The target is a DUF2188 domain-containing protein.

Target sequence: MKKKLDDVWTVVYKDHDEEPMAFSYYSKTDAEIAKQTIEKSNGTQLVNEKEEVVGHIHLDWVYLIQGRLIKTD

Starting antibody Fv, numbered sequentially along each chain: VH: EVQLVESGGGLVQPGGSLRLSCAASGFTLSSYSIHWVRQAPGKGLEWVASIRAYSGRTYYADSVKGRFTISADTSKNTAYLQMNSLRAEDTAVYYCARDLTPSDYSGFPSFDYWGQGTLVTVSS VL: DIQMTQSPSSLSASVGDRVTITCRASQDIIPNLAWYQQKPGKAPKLLIYSADRLQSGVPSRFSGSRSGTDFTLTISSLQPEDFATYYCQQFSIFTRTITFGQGTKVEIK

Backbone model:
Amino acid sequence: MKKKLDDVWTVVYKDHDEEPMAFSYYSKTDAEIAKQTIEKSNGTQLVNEKEEVVGHIHLDWVYLIQGRLIKTD
Amino acid sequence: EVQLVESGGGLVQPGGSLRLSCAASGFTLSSYSIHWVRQAPGKGLEWVASIRAYSGRTYYADSVKGRFTISADTSKNTAYLQMNSLRAEDTAVYYCARDLTPSDYSGFPSFDYWGQGTLVTVSS
Amino acid sequence: DIQMTQSPSSLSASVGDRVTITCRASQDIIPNLAWYQQKPGKAPKLLIYSADRLQSGVPSRFSGSRSGTDFTLTISSLQPEDFATYYCQQFSIFTRTITFGQGTKVEIK
Repeated sequence: MKKKLDDVWTVVYKDHDEEPMAFSYYSKTDAEIAKQTIEKSNGTQLVNEKEEVVGHIHLDWVYLIQGRLIKTD
Repeated sequence: EVQLVESGGGLVQPGGSLRLSCAASGFTLSSYSIHWVRQAPGKGLEWVASIRAYSGRTYYADSVKGRFTISADTSKNTAYLQMNSLRAEDTAVYYCARDLTPSDYSGFPSFDYWGQGTLVTVSS
Repeated sequence: DIQMTQSPSSLSASVGDRVTITCRASQDIIPNLAWYQQKPGKAPKLLIYSADRLQSGVPSRFSGSRSGTDFTLTISSLQPEDFATYYCQQFSIFTRTITFGQGTKVEIK
């Protein structure tokens, strides 16, 4: 049985008040869309159910990293 | 085999409390995020709460925030949903589910294993 | 807050038909979208993750796609066991919350 290494593209980002998060994609294009979507959200107002502003999205950083997904049998 | 088993559902009066359990087997709870998803009779799926078992970070739907608390006891491989100040609209089958891949690093919050559900009925 | 509008809410189809179900996001989202099948009295079953990736053990007649904010589940040739309710699911990256579409019931014509 052959093990296959998939190239993956990971977007890693840090919202100022949250722990870092990562999303991995098999498509570089999808990862670039994700990165752009995350970046565009910087400064967006956060509202509650009454549409009152409760904060803003504040990104410390966003990175796109190429890597390999290793799967064990 | 991976299994999730919910328990603790039942009949409760409005304003009452109930604690649900989600016993995990076949995987290490601390390696995954665990989620509660509910479904009112004849209605669609509604996400309720999530816990990242490693960090203990929790997230809640607006409809339950301040009333429900998700927690995990990794020594028992079990997650919990404490439900307080119950309302009629909380009546539902409650499922627990896990993420498709371990850890926050995968970034695919898709639920590959679900429990059978436990019914919570909130009625006078 | 991101809303997912799933359409249609129900449809009638015959065995062998090509069925298409759409979820539209109210704004740009990351491509992370899942599709689930649910039969009465059962827990949902994951079909598609990451918009277009087929879950292990799911028949190849199921496929997913994305175009902008529109995500589509396609059943290329409907089988008797495919009569069920289908849900899409997305993840909001900043609120760390999860939203399901309202569901699509696929019924026998």

All structures and binding outcomes here come from a structure prediction model rather than from measurement.

The first mutant, VH Arg57Tyr + Gly107Ile + Phe108Pro, is predicted to be harmless, with no clear gain. In CDR-H2, Tyr57 trades the arginine's salt bridge to target Glu18 for a hydrogen bond and packing against Glu18 and Glu19. In CDR-H3, two previously peripheral positions engage: Ile107 meets target Tyr26, and Pro108 meets Phe23 and Tyr25. The pose shifts and VL loses some packing, which may cancel these gains. The starting design remains the current lead.

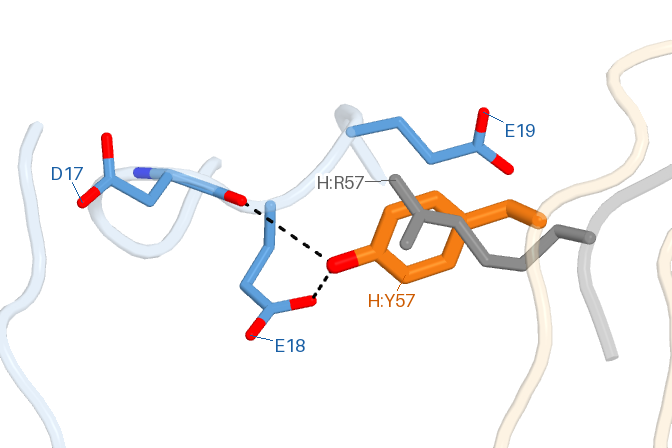
VH Arg57Tyr near target Asp17, Glu18 and Glu19, with the old side chain in gray, the new one in orange and target residues in blue. These views use one predicted model apiece and draw its polar contacts as dashes; the text goes by what most predictions agree on, which may be fewer bonds.

With VH Arg57Lys + VL Arg53Lys, the modelled interaction is essentially unchanged. VH Lys57 keeps the salt bridge to target Glu18, while VL position 53, in CDR-L2, swaps packing on target Tyr26 for a salt bridge to Asp30. Both positions stay positive and have an acidic partner, which probably explains the tolerance.

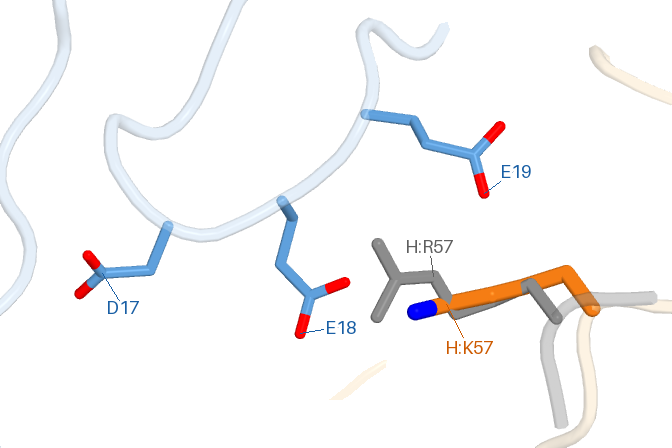
VH Arg57Lys beside target Asp17, Glu18 and Glu19.

VL Ile29Leu + Ile30Val, in CDR-L1, is also predicted to be harmless. Position 29 only grazes target Thr37 with either side chain. Val30 keeps the isoleucine's contacts with target Phe23 and Ala34 and exchanges Thr37 for Ile38, so a slightly smaller aliphatic group seems to serve this hydrophobic patch equally well.

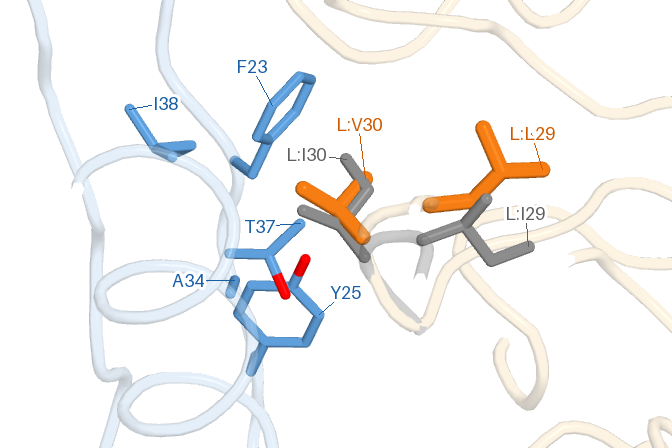
VL Ile29Leu + Ile30Val with target Phe23, Tyr25, Ala34, Thr37 and Ile38.

VH Pro102Asp + Phe108His leaves predicted binding about where it was. Neither proline nor aspartate at position 102 holds a steady contact. His108 picks up target Phe23, but VL Phe91 loses it, so the ring may simply have changed partners.

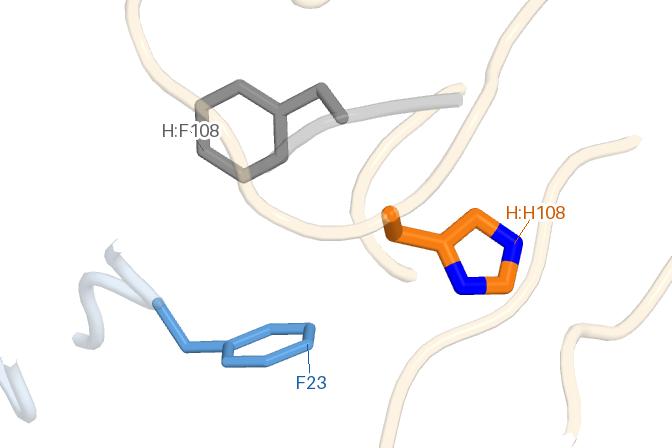
VH Phe108His near target Phe23, with the old binder laid onto the new pose.

For VH Tyr105Phe + VL Ile30Phe + Pro31Ala, the modelled interaction gets much weaker. No reliable pose emerges, so only the old contacts can guide us. VH Tyr105 merely brushes the target, whereas VL Ile30 and Pro31 together cover target Phe23, Tyr25, Asp30, Ala34 and Thr37. That makes the VL pair the likelier cause.

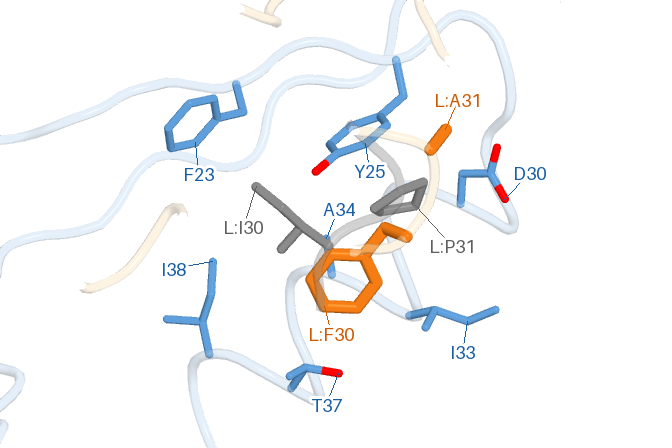
VL Ile30Phe + Pro31Ala with target Phe23, Tyr25, Asp30, Ala34 and Thr37.

VL Asp28Tyr + Ile30Pro is predicted to be harmful, and the complex cannot be placed with confidence. Asp28 sits at the fringe, near target Thr37 and Lys40, while Ile30 lies against the target's helix. A proline directly before VL Pro31 could distort the loop, though the lost negative charge near Lys40 might also matter.

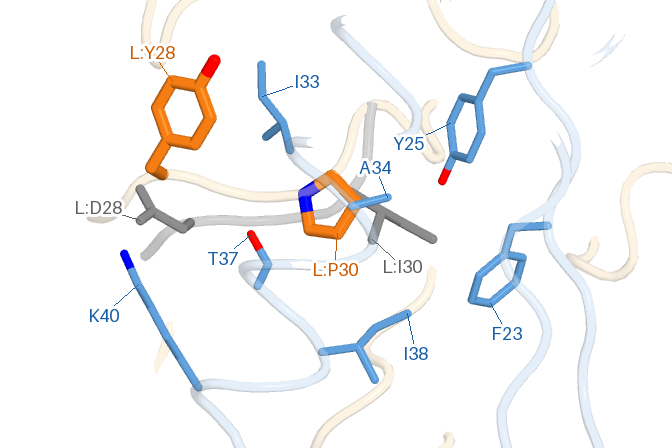
VL Asp28Tyr + Ile30Pro with target Phe23, Ala34, Thr37 and Lys40.

Combining VH Gly107His + VL Phe91Ile makes little difference to the modelled interaction. Like the glycine, VH His107 hardly reaches the target. In CDR-L3, Ile91 gives up target Met21 but holds on to Phe23, suggesting that this contact needs a hydrophobic side chain more than an aromatic one.

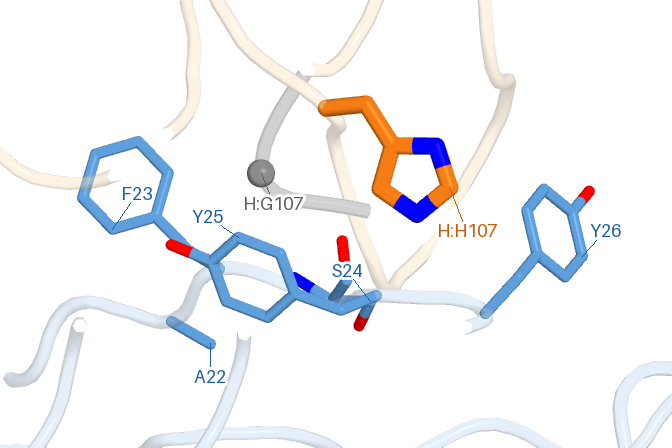
VH Gly107His alongside the target segment from Ala22 to Tyr26.

VH Leu100Lys + Gly107Tyr is predicted to be harmless. Position 100 has no lasting contact before or after. Tyr107 packs against target Ala22 and Phe23, which the glycine only skims, and VH Arg57 adds a salt bridge to target Glu19. The contacts do not explain why this brings no gain.

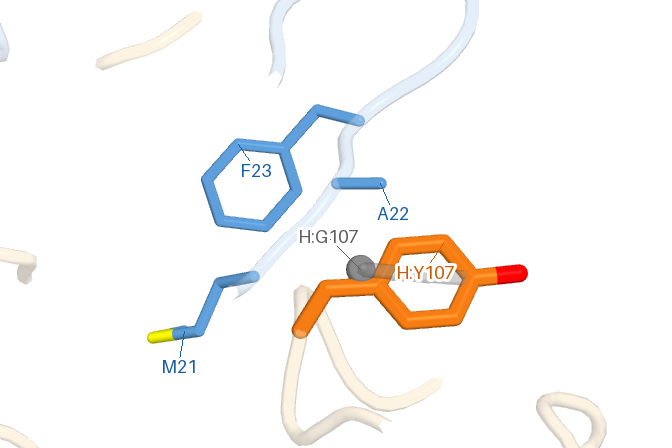
VH Gly107Tyr with target Met21, Ala22 and Phe23, the old binder laid onto the new pose.

Predicted binding holds steady with VH Asp104His + VL Ile29Leu. VH position 104 goes from no stable contact to a faint one with target Pro20, and VL Leu29 again only grazes Thr37. Both seem too peripheral to change much, and the current lead is still the starting design.

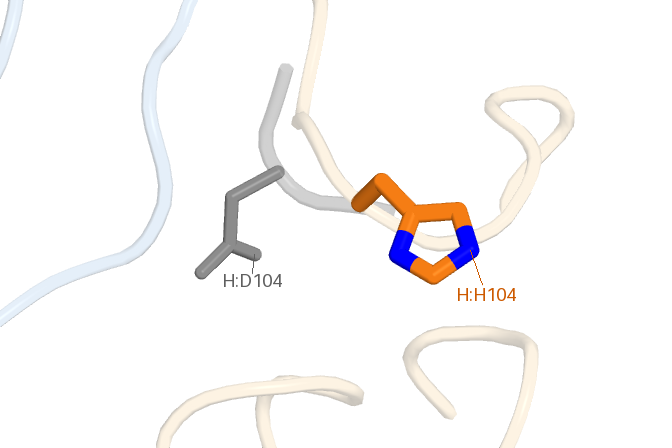
VH Asp104His, with the old binder laid onto the new pose and no target residue close enough to draw.

The modelled interaction gets weaker with VH Gly107Tyr + VL Pro31Ser + Ile93Arg, and the pose becomes uncertain. Since VH Tyr107 is tolerated in an earlier mutant, suspicion falls on VL. Serine removes the proline ring that rests on target Tyr25, Asp30 and Ala34, and arginine puts a charge where Ile93 meets target Ile38. Either could be costly.

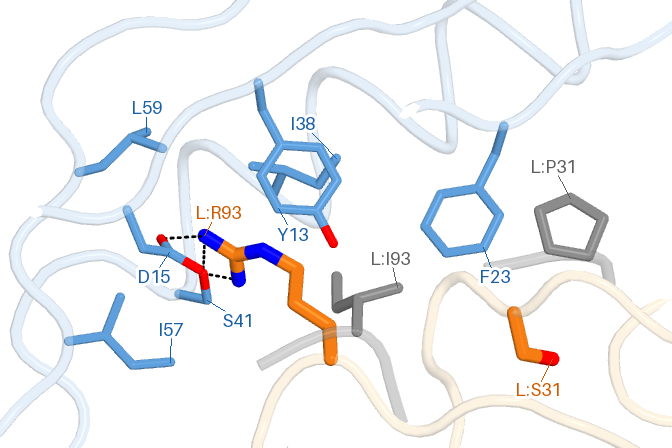
VL Pro31Ser + Ile93Arg, with target residues including Phe23, Ile38, Ser41 and Ile57.

VH Arg52Phe + VL Asn32Thr + Phe94Arg is predicted to be harmful and yields no dependable pose. Every substitution replaces a working residue. VH Arg52 forms a salt bridge with target Glu19, VL Asn32 hydrogen-bonds to Tyr25 and packs on Phe23, and VL Phe94 lies against Ser41 and Ile57. Their individual costs cannot be separated.

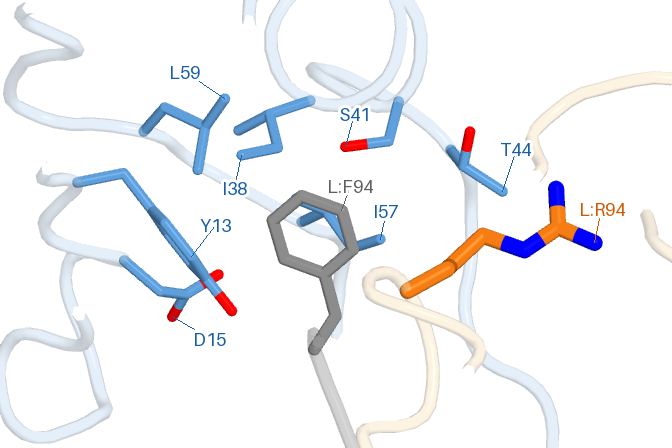
VL Phe94Arg among target Tyr13, Asp15, Ser41, Thr44 and Ile57.

VL Ile30Phe + Pro31Ala, now with VH Tyr105 intact, is predicted to be very harmful, again without a trustworthy pose. The VL pair is therefore enough to account for the earlier large loss. Phenylalanine may be too bulky against target Ala34 and Thr37, or alanine may lack the rigidity and packing that proline supplies beside target Tyr25.

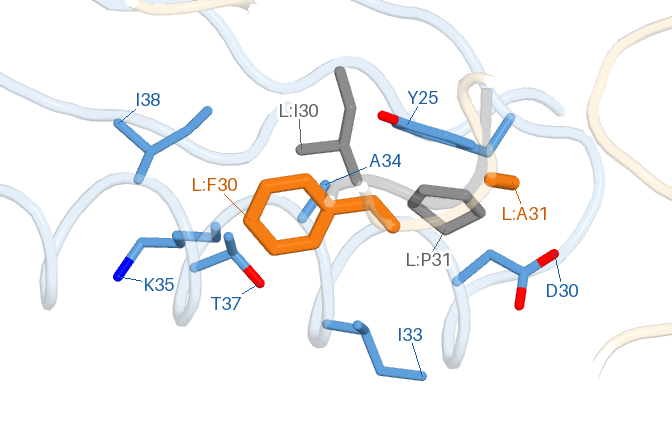
VL Ile30Phe + Pro31Ala laid onto the earlier design's pose, near target Tyr25, Asp30, Ala34 and Thr37.

With VH Asp104Leu + VL Pro31Trp + Arg53Asn, the modelled interaction gets weaker and the placement is unresolved. VH Asp104 has no steady contact to lose, but VL Arg53 packs on target Tyr26, and VL Pro31 on Tyr25, Asp30 and Ala34. Small, polar and bulky replacements for Pro31 all accompany losses. This suggests that proline's shape matters, although it is never changed alone.

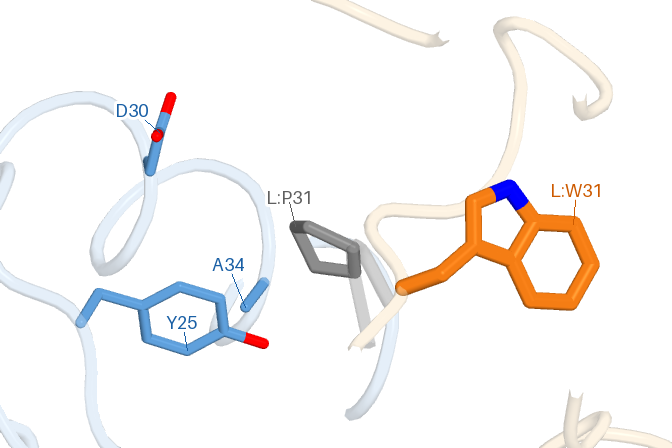
VL Pro31Trp against target Tyr25, Asp30 and Ala34.

VH Ser106Pro + VL Thr95Leu is predicted to be very helpful, and this mutant becomes the current lead. In CDR-L3, Leu95 reaches target Leu46, making a hydrophobic contact where threonine has no steady partner. VH Pro106, like the serine, only brushes target Phe23 and Ser24, so any benefit may come from stiffening CDR-H3. Elsewhere, VH Arg57 gains packing on target Glu19, and VL Phe94 on Asp15. Neither substitution can take the credit alone.

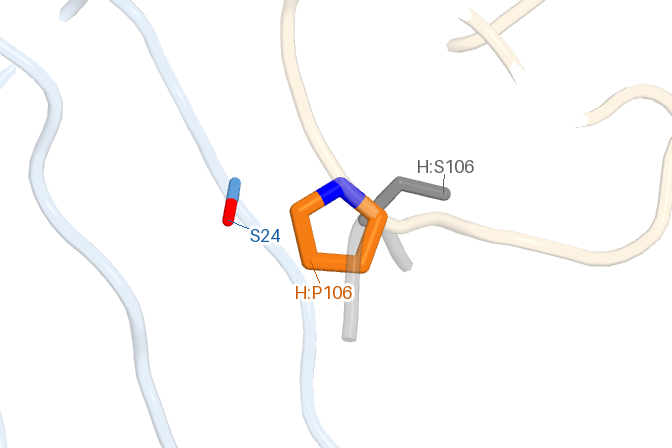
VH Ser106Pro next to target Ser24.

Adding VH Gly107Ile + Phe108Pro + VL Ile30Leu to the current lead makes the modelled interaction stronger, and all three substitutions are kept. The pose shifts. VH Ile107 packs on target Tyr26, which the glycine does not reach, and VH position 108 moves from Phe23 to Tyr25. VL Leu30 keeps target Ala34 but leaves Phe23, Thr37 and Ile38 for Asp30 and Ile33. VH Arg57 gains a salt bridge to target Asp15 and a hydrogen bond to the Glu19 backbone. In exchange, VL Asp28 loses a salt bridge to target Lys40, and VL Pro31 loses some helix packing.

The same CDR-H3 pair brings no net gain in the first mutant. The difference could lie in the retained VH Arg57, the new VL Leu30, or the substitutions already in the current lead.

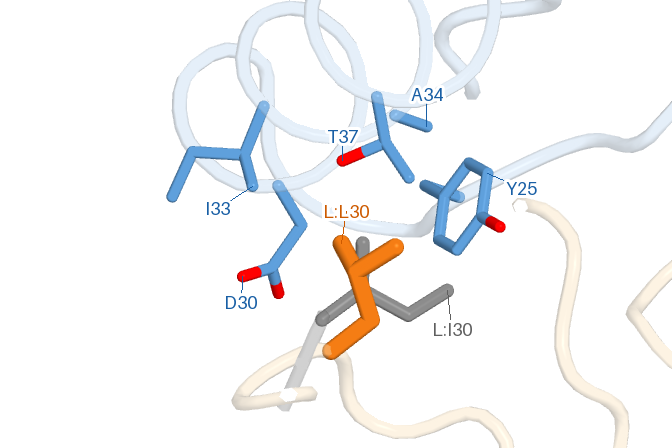
VL Ile30Leu with target Tyr25, Asp30, Ile33, Ala34 and Thr37, the old binder laid onto the new pose.

The best design overall carries VH Ser106Pro + Gly107Ile + Phe108Pro and VL Ile30Leu + Thr95Leu. It has a confidently modelled interface and is predicted to bind much more strongly than the start.

Final sequence: VH: EVQLVESGGGLVQPGGSLRLSCAASGFTLSSYSIHWVRQAPGKGLEWVASIRAYSGRTYYADSVKGRFTISADTSKNTAYLQMNSLRAEDTAVYYCARDLTPSDYPIPPSFDYWGQGTLVTVSS VL: DIQMTQSPSSLSASVGDRVTITCRASQDILPNLAWYQQKPGKAPKLLIYSADRLQSGVPSRFSGSRSGTDFTLTISSLQPEDFATYYCQQFSIFLRTITFGQGTKVEIK

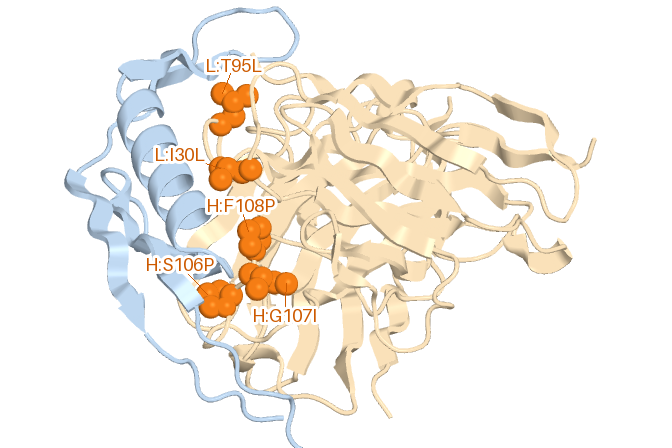
The whole final complex, with the target in pale blue, the binder in pale orange and side chains that differ from the start as orange spheres.

The predictions favor a binder that covers the target's aromatic Phe23, Tyr25 and Tyr26 with a largely nonpolar, proline-rich CDR-H3. VH Pro109, Pro108 and Ile107 meet these rings respectively, Pro106 makes a backbone hydrogen bond with target Ser24, and Tyr105 hydrogen-bonds to Asp6 and Tyr26. VL helps with the polar Asn32 on target Tyr25 and a hydrophobic residue at position 91 on Phe23.

Along the target's helix, the predictions favor a medium-sized aliphatic side chain at VL 30, proline at VL 31, and hydrophobic residues at VL 93 and 94. VL Leu95 arrives with the largest gain, but its contact with target Leu46 is not evident in the final pose, so its role is uncertain. Around the target's acidic residues, positive charge fits well: VH Arg57 pairs with Asp15 and Glu18, VL Arg96 with Asp15, and VL Arg66 with Asp30. VH position 57 also tolerates lysine or tyrosine in the starting background.

The changes to avoid, all judged from combined substitutions, are replacing VL Pro31, putting phenylalanine or proline at VL 30, and introducing arginine at VL 93 or 94. VH Arg52 and VL Asn32 are also safer left alone. Substitutions at VH 100, 102 and 104 or VL 29, which have little contact with the target, show no predicted benefit.